Substitutions in a nanobody designed against an archaeal universal stress protein

Target sequence: MKILLGVGGSDHSRRALEETADRVRETGDELTVAIFRSEAVEAPLTDIEADVDEVLETHDVTAEVTRVSGHPGGELVTLADQEGYDRLVIGGGTRSPLGKIQLGSVAEFVVLNAETPVTLIR

Starting nanobody sequence: EVQLVESGGGLVQPGGSLRLSCTASGMIFIWFQMGWYRQAPGNQRELAATILGSGIAYYADSVKGRFTISRDKNTVYLQMNSLKPEDTAVYYCHLLAEDEQGRLDFYWGQGTQVTVSS

Predicted complex (target, then binder):
């Protein structure tokens, strides 16, 4: 499979990256990591990219790493749909006290607009 | 593979009623949430109603009091009463499935047309 993973530097993004790296190592799928900046995360893109590189090295995974700018949800959807990815993966999603899954703006945009199948990792 | 089969759409006069249904089939799910989104021409897809496994339902403001969502196992229903021309849209069943690791997968039906017109 050809997998696109969006990473924005949150705790959910770190977990999504580690879980996806483990899966790709096991399956041999092709992985691209797209790094974006969100308003909720103050870390510069260079720090996020360094964290991505560290996780990939620790998990013994080779992946293309790229940066996206502008509207992160829109750029991720465009990249996934236009470059022929089989799955778009992103971290996120919280469960409200009553059990409803709540999505951040990037995750919601991706789920509603992508033609590529979407997986959220919480 | 998961499949969502929708039915119940059609043409109806203002003030009329329709009942949509959607049945999920495929893999066994640990946990899932089902509902309906709708998309009018020229607009973005928006939530109409969703129902949790617990039976708690959530509605968009534009449909509260007129629409009722209910669920029987893996089939979700949307009873739409007092329909207005503004309710004209393609209605999409959605399924959110969660596994033991908290991974969420989203599934969409092909859509069913609802047209409210004189």
């Amino acid at each position: 499979m050809k997998i696109l993973l969006g990473v924005g530097g949150s705790d959910h993004s770190r977990r999504a990256l580690e879980e996806t790296a483990d899966r790709v190592r096991e399956t041999g799928d092709e992985l691209t990591v797209a790094i974006f900046r969100s308003e909720a995360v103050e870390a510069p893109l260079t720090d996020i990219e360094a964290d991505v590189d560290e996780v990939l090295e620790t998990h013994d995974v080779t992946a293309e790493v790229t940066r996206v700018s502008g509207h992160p949800g829109g750029e991720l959807v465009t990249l996934a749909d236009q470059e022929g990815y089989d799955r778009l993966v992103i971290g996120g999603g919280t469960r409200s006290p009553l059990g409803k899954i709540q999505l951040g703006s990037v995750a919601e945009f991706v789920v509603l607009n992508a033609e590529t199948p979407v997986t959220l990792i919480r | 593979e998961v499949q969502l089969v929708e039915s119940g759409g059609g043409l109806v006069q203002p003030g009329g009623s329709l009942r949509l249904s959607c049945t999920a089939s495929g893999m066994i799910f640990i946990w899932f949430q089902m509902g309906w989104y709708r998309q009018a021409p020229g607009n973005q897809r928006e939530l109409a109603a969703t129902i949790l496994g617990s039976g708690i339902a959530y509605y968009a403001d534009s449909v509260k009091g007129r629409f009722t969502i209910s669920r029987d196992k893996n089939t979700v229903y949307l009873q739409m009463n007092s329909l207005k021309p503004e309710d004209t849209a393609v209605y999409y069943c959605h399924l959110l499935a969660e596994d033991e690791q908290g991974r969420l997968d989203f599934y969409w039906g092909q859509g069913t047309q609802v047209t409210v017109s004189s």

The site on the universal stress protein combined a hydrophobic patch (Ile101, Leu103, Val111, Leu112, Leu120) with charged residues, including Glu19, Arg23, Lys100 and Arg122. The binder's CDR3 paired with the target strand at Leu120, CDR2 lay against target residues 98 to 100, and framework residues Tyr37 and Trp108 met target Leu112. Numbering is sequential along each chain, not by an antibody scheme. All structures and binding outcomes described here were computed, and none was measured.

1. Leucine in place of Phe32 and histidine in place of Asp105 were predicted to strengthen binding over the starting design. In CDR1, Leu32 reached target Ile101 where phenylalanine had made no lasting contact, and neighbouring Gln33 settled against target Lys100. In CDR3, His105 rested on target Thr119, giving up aspartate's hydrogen bond to it and salt bridge to target Arg87. The added packing may have outweighed those losses. This variant became the baseline.

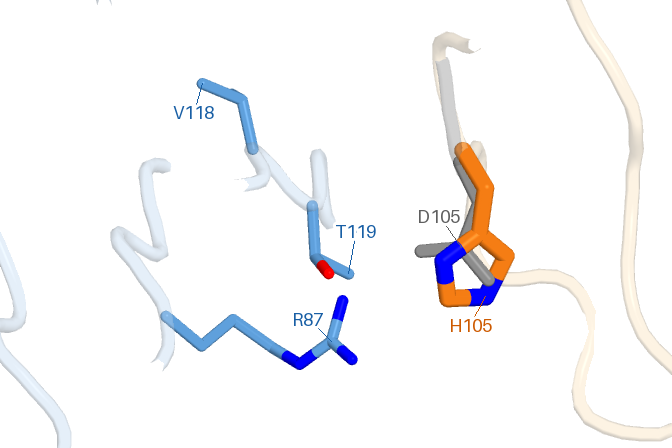
Histidine (orange) in place of Asp105 (gray), with target Arg87, Val118 and Thr119 (blue). The close-ups each come from a single predicted structure, whose polar contacts are dashed; the text follows the consensus of the predictions, so the two can differ.

2. With asparagine in place of Tyr58 and tyrosine in place of Arg103, the nanobody was expected to be a weaker binder. Tyr103 replaced a salt bridge to target Glu19 with a hydrogen bond, and CDR3 gained contacts nearby. However, Asn58 in CDR2 only grazed target Lys100, binder Gln33 lost target Lys100 and Ile101, and binder Leu52 lost target Gly99. Loosening along this segment probably explained the result.

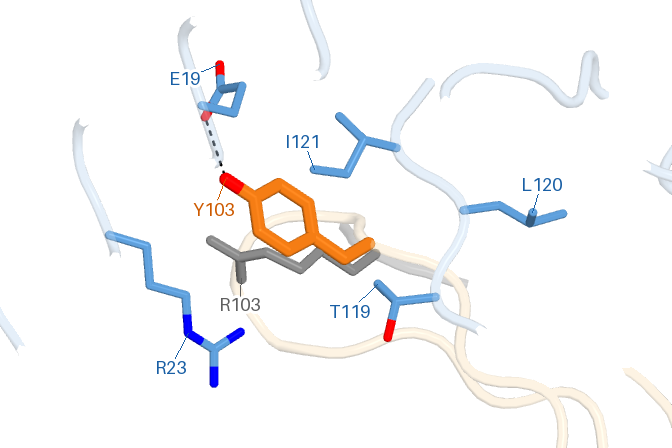
Tyrosine in place of Arg103, with target Glu19, Arg23, Thr119 and Ile121.

3. Aspartate in place of Tyr58 and histidine in place of Phe106 made binding far less likely, by the model. The original rings had covered target Lys100 and the target's Leu103, Val111 and Leu120, respectively. No reliable complex emerged, so new contacts could not be assigned, but both replacements were more polar and plausibly packed less well.

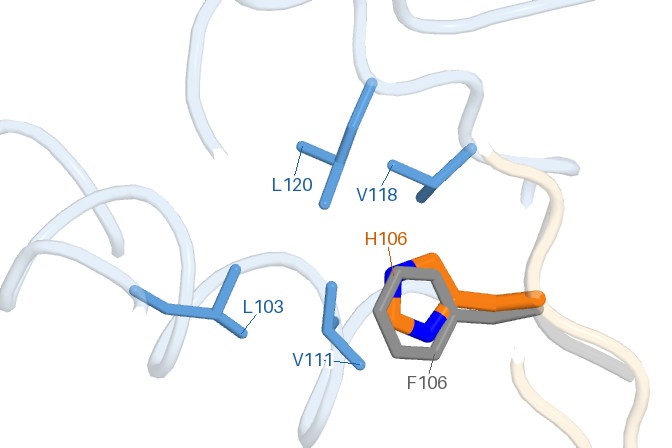
Histidine in place of Phe106, with target Leu103, Val111, Val118 and Leu120.

4. Tryptophan in place of Gly102 and arginine in place of Phe106 were predicted to weaken binding greatly. The binder could not be placed with confidence. Arginine would have brought a charge into the target's hydrophobic patch, while tryptophan may have strained CDR3 where a flexible glycine had merely brushed target Arg122.

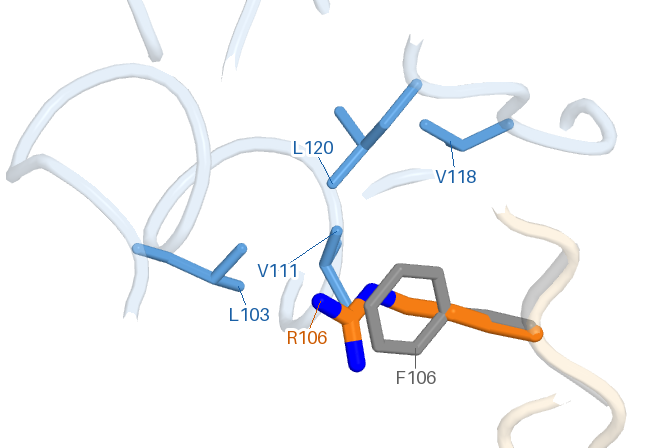
Arginine in place of Phe106, overlaid on the baseline pose, with target Leu103, Val111 and Leu120.

5. A variant with proline in place of Thr50, lysine in place of Arg103 and isoleucine in place of Leu104 was expected to be a much weaker binder. Its placement was uncertain. Thr50 had hardly met target Lys100, but proline could have distorted the start of CDR2. The other substitutions may have disturbed Arg103's salt bridge to target Glu19 and Leu104's backbone pairing with target Leu120.

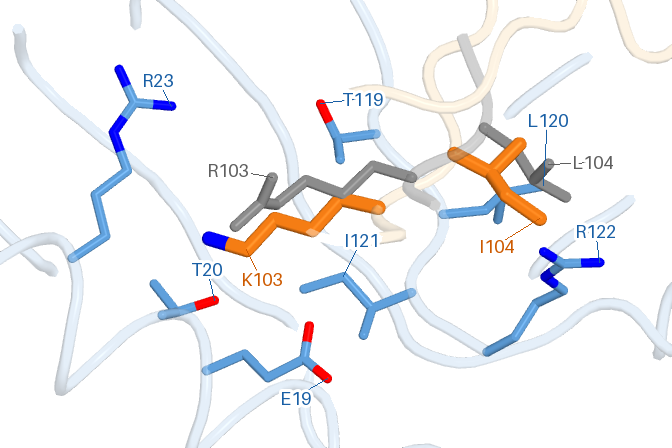
Isoleucine in place of Leu104 and lysine in place of Arg103, with target Glu19, Leu120 and Arg122.

6. Lysine in place of Arg103 and methionine in place of Phe106 left the nanobody less likely to bind, by the model. Lys103 still touched target Thr119 and Ile121 but, despite its charge, formed no salt bridge with target Glu19. Met106 retained target Val111 while losing Leu103 and Leu120. Both conservative substitutions thus shed contacts, and either could have been responsible.

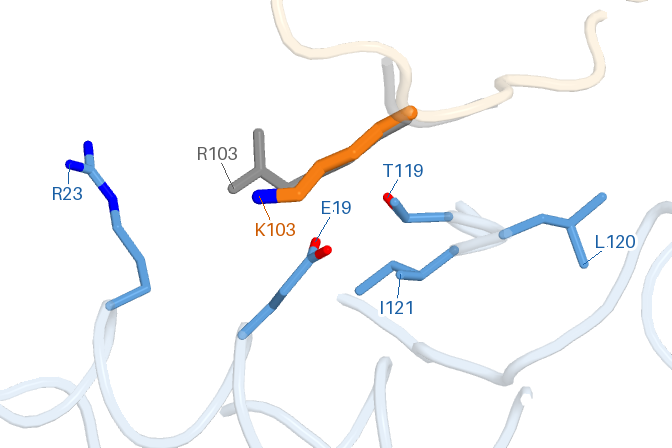
Lysine in place of Arg103, with target Glu19, Arg23, Thr119 and Ile121.

7. Lysine in place of Leu96, phenylalanine in place of Leu104 and asparagine in place of Phe106 were predicted to weaken binding sharply. The original CDR3 residues had together covered target Ile101, Leu103, Val111 and Leu120. No dependable arrangement was found, consistent with the cost of burying a charge and an amide against nonpolar side chains.

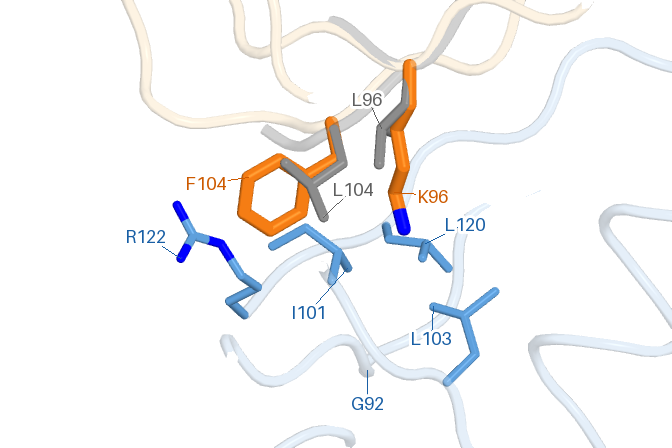
Phenylalanine in place of Leu104 and lysine in place of Leu96, overlaid on the baseline pose, with target Ile101, Leu120 and Arg122.

8. With threonine in place of Leu52 and histidine in place of Phe106, binding was far less likely, by the model. The geometry of the complex was unresolved. Threonine offered less nonpolar surface than the leucine that had lain on target Gly99 and Lys100. Histidine may have suited the hydrophobic patch poorly, although, as in variant 3, it was not tested alone.

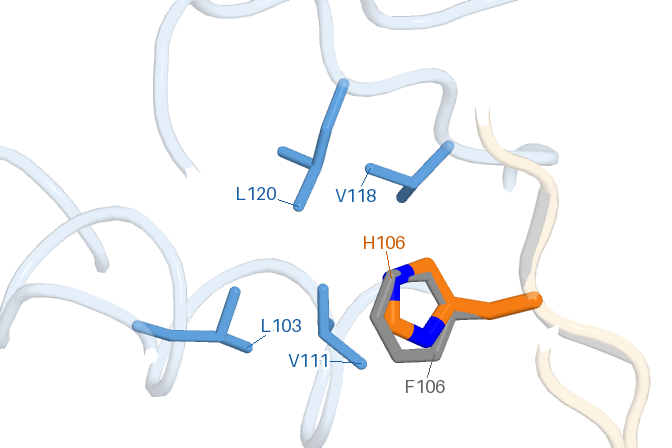
Histidine in place of Phe106, overlaid on the baseline pose, with target Leu103, Val111 and Leu120.

9. Isoleucine in place of Leu32 and glutamate in place of both Arg103 and Leu104 were expected to give a far weaker binder. No trustworthy pose was obtained. Judging from the baseline, Glu103 would have faced the like charge of target Glu19, and Glu104 would have removed hydrophobic cover from target Leu120. The effect of Ile32 beside target Ile101 could not be separated.

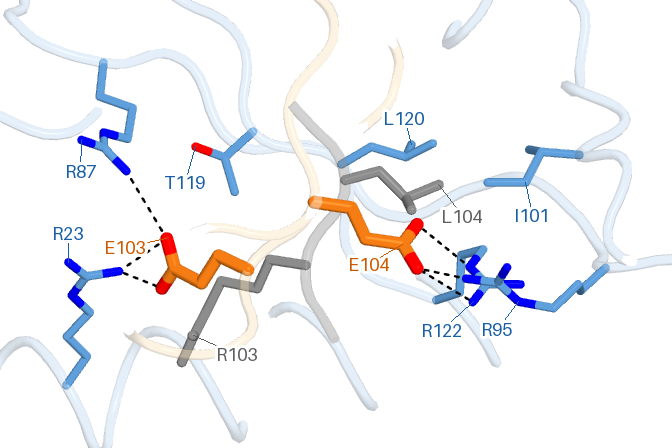
Glutamate in place of both Leu104 and Arg103, with target Arg23, Leu120 and Arg122.

10. Phenylalanine in place of both Leu96 and Leu104 was predicted to weaken binding. Both rings kept the leucines' contacts, Phe104 also reached target Gly93 and Ile101, and CDR3 gained hydrogen bonds. In CDR1, however, Leu32 lost target Ile101, and Gln33 lost target Lys100 and its hydrogen bond to the Ile101 backbone. The extra bulk may have crowded CDR1 away.

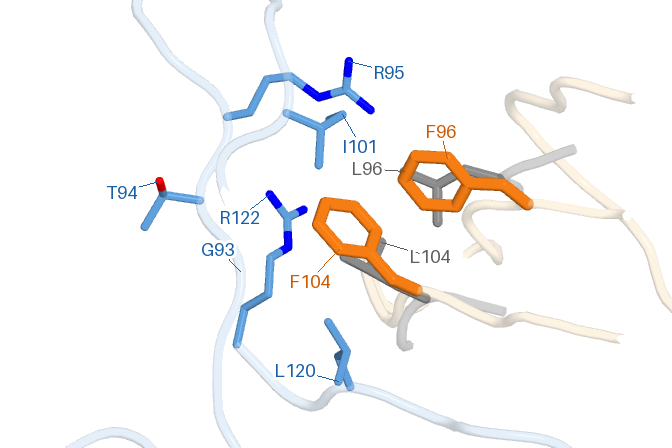
Phenylalanine in place of both Leu104 and Leu96, with target Gly93, Ile101, Leu120 and Arg122.

11. Arginine in place of Leu96 and serine in place of Phe106 made the nanobody much less likely to bind, by the model. Its position on the target was poorly defined. Arginine presumably placed a charge against target Ile101, while serine seemed too small and polar to cover target Val111 and Leu120.

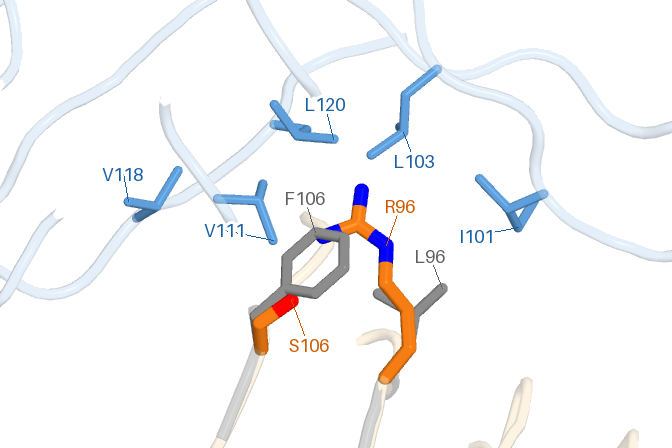
Serine in place of Phe106 and arginine in place of Leu96, overlaid on the baseline pose, with target Ile101, Val111 and Leu120.

12. A variant carrying glutamate in place of Leu52 and asparagine in place of Glu98 was expected to be a much weaker binder. It gave no reliable complex. Neutral Asn98 could not preserve the salt bridge to target Arg122, and any attraction between Glu52 and target Lys100 apparently failed to compensate for that and for the loss of leucine's packing.

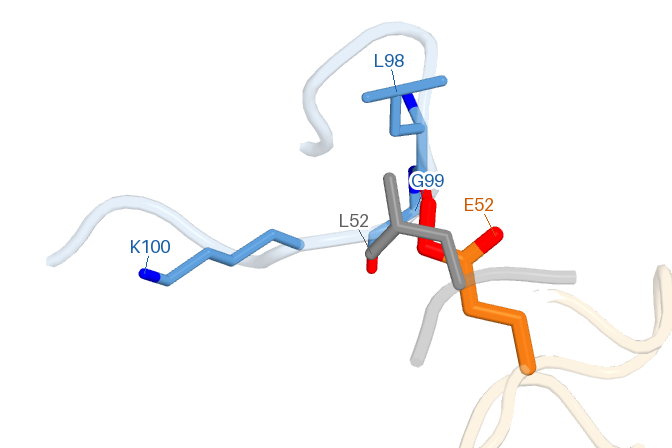
Glutamate in place of Leu52, with target Leu98, Gly99 and Lys100.

13. Tyrosine in place of Arg103 and isoleucine in place of Phe106 were predicted to strengthen binding. Tyr103 hydrogen-bonded to target Glu19, lay against target Ile121 and removed a positive charge from beside target Arg23. Ile106 gave up target Leu103, kept Val111 and Leu120, and added packing and a backbone hydrogen bond with target Val118. Binder His105 also gained a hydrogen bond to target Thr119. Reduced repulsion and closer strand pairing may both have helped, here without the CDR1 and CDR2 losses of variant 2. This variant became the baseline.

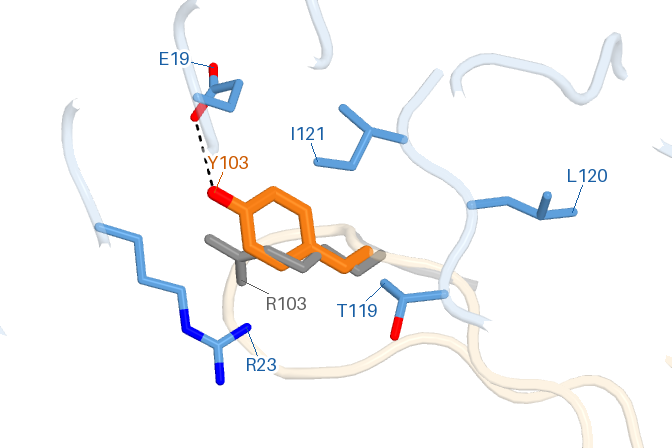
Tyrosine in place of Arg103, with target Glu19, Arg23, Thr119 and Ile121.

14. With glutamate in place of Gln33, methionine in place of Tyr58 and tyrosine in place of Gln101, the nanobody was more likely to bind, by the model. Glu33 preserved the hydrogen bond to the backbone of target Ile101 and added a salt bridge to target Lys100, against which Met58 packed as tyrosine had. Tyr101 reached target Arg23 from a previously unengaged position, and binder Leu104 gained target Ile101. The new charge pair was a plausible contributor, but was not isolated. All three substitutions entered the baseline.

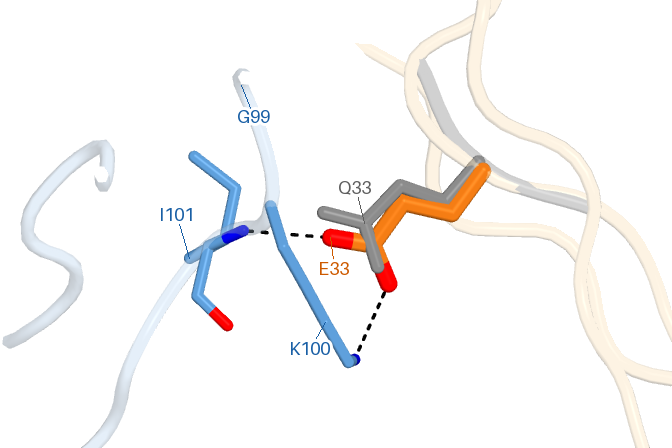
Glutamate in place of Gln33, with target Gly99, Lys100 and Ile101.

15. Aspartate in place of both Phe29 and Met58 was expected to yield a weaker binder. Binder position 29 made no stable contact before or after. Asp58 traded packing on target Lys100 for a salt bridge, while binder Glu33 lost its packing on that lysine and its hydrogen bond to target Ile101. A second carboxylate may have competed with Glu33 for the lysine.

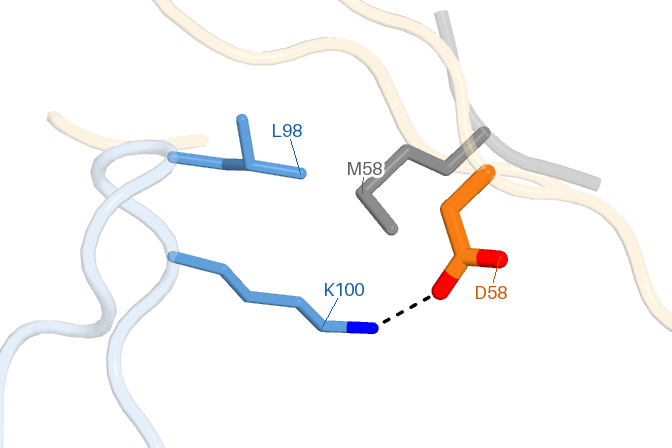
Aspartate in place of Met58, with target Leu98 and Lys100.

16. Arginine in place of Ile30, asparagine in place of Leu52 and serine in place of Gly53 were predicted to weaken binding greatly. Binder positions 30 and 53 remained unengaged. Asn52 left target Gly99 and Lys100 and only skimmed Leu98, and binder Glu33 lost its contacts, including the salt bridge. New CDR3 bonds to target Arg95 and Arg122 did not compensate, suggesting that the hold around target Lys100 mattered more.

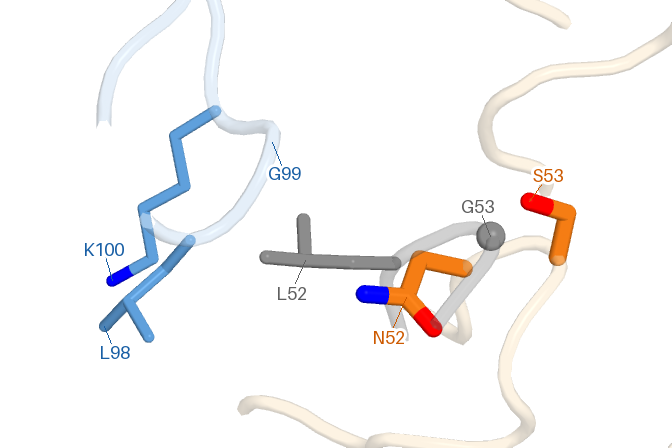
Asparagine in place of Leu52 and serine in place of Gly53, with target Leu98, Gly99 and Lys100.

17. Asparagine in place of Leu52 and aspartate in place of Met58 made binding far less likely, by the model. Asn52 had no persistent contact, and binder Glu33 again lost its packing and its hydrogen bond to the target backbone. Asp58 paired with target Lys100, and CDR3 gained bonds to target Arg95 and Arg23. The drop exceeded that of variant 15, which also carried Asp58, pointing to Leu52 as a likely anchor.

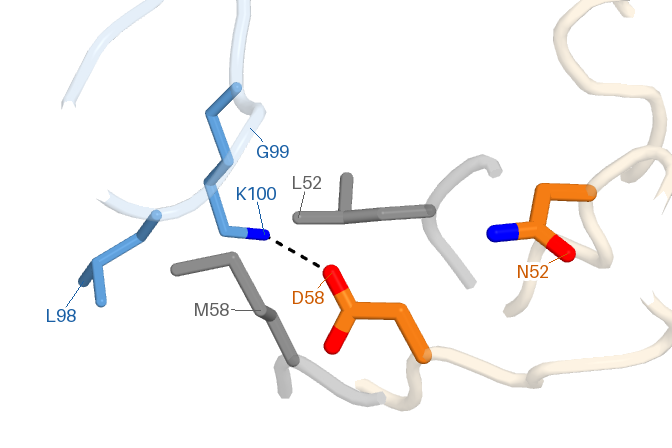
Aspartate in place of Met58 and asparagine in place of Leu52, with target Leu98, Gly99 and Lys100.

18. With tryptophan in place of Leu104 and glutamine in place of His105, the nanobody was expected to be a weaker binder. Trp104 kept leucine's contacts and extended to target Gly93, Thr94 and Arg95. Gln105 held target Thr119 and added a hydrogen bond to target Arg87. These contacts did not explain the decline, although variant 10 had also fared worse with an aromatic residue at binder position 104.

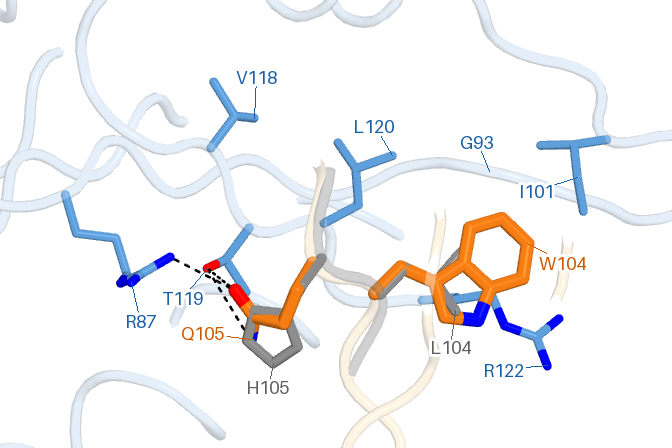
Tryptophan in place of Leu104 and glutamine in place of His105, with target Arg87, Gly93, Thr119 and Leu120.

The best design was variant 14, which had a confidently modelled interface and was predicted to bind far better than the starting nanobody. It carried Leu32 and His105 from variant 1, Tyr103 and Ile106 from variant 13, and its own Glu33, Met58 and Tyr101.

Final sequence: EVQLVESGGGLVQPGGSLRLSCTASGMIFIWLEMGWYRQAPGNQRELAATILGSGIAMYADSVKGRFTISRDKNTVYLQMNSLKPEDTAVYYCHLLAEDEYGYLHIYWGQGTQVTVSS

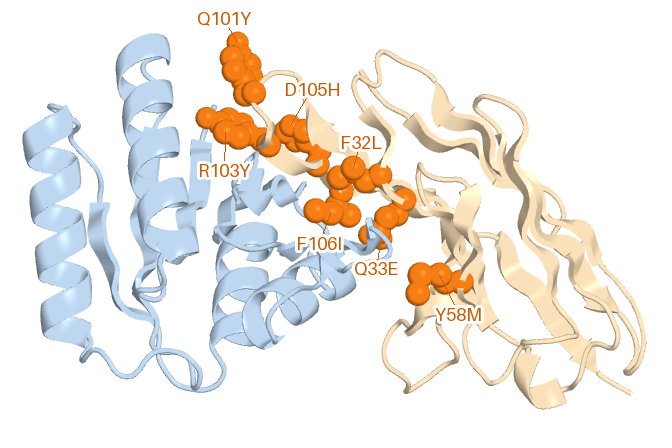
The final complex, with the target pale blue, the binder pale orange and side chains that differ from the start as orange spheres.

Overall, the predictions favored a binder that held two parts of this target at once. In the first, binder Leu104 and Ile106 paired their backbones with target Leu120 and Val118, and joined binder Leu32 and Leu96 in covering the hydrophobic patch with medium-sized aliphatic side chains. Framework Tyr37 and Trp108, which were never varied, covered target Leu112. In the second, target Lys100 was held between nonpolar binder residues Leu52 and Met58 and one carboxylate, Glu33. At the rim, the favored design set Tyr101 and Tyr103 against target Arg23 and Glu19, His105 against target Thr119, and Glu98 against target Arg122.

The predictions disfavored variants with polar or charged residues at binder positions 52, 96 or 106, asparagine or aspartate at 58, or aromatic bulk at 96 or 104. Extra contacts elsewhere did not make up for loosening CDR1 and CDR2 around target Lys100 and Ile101. Because every variant combined substitutions, these preferences for individual positions remained inferences.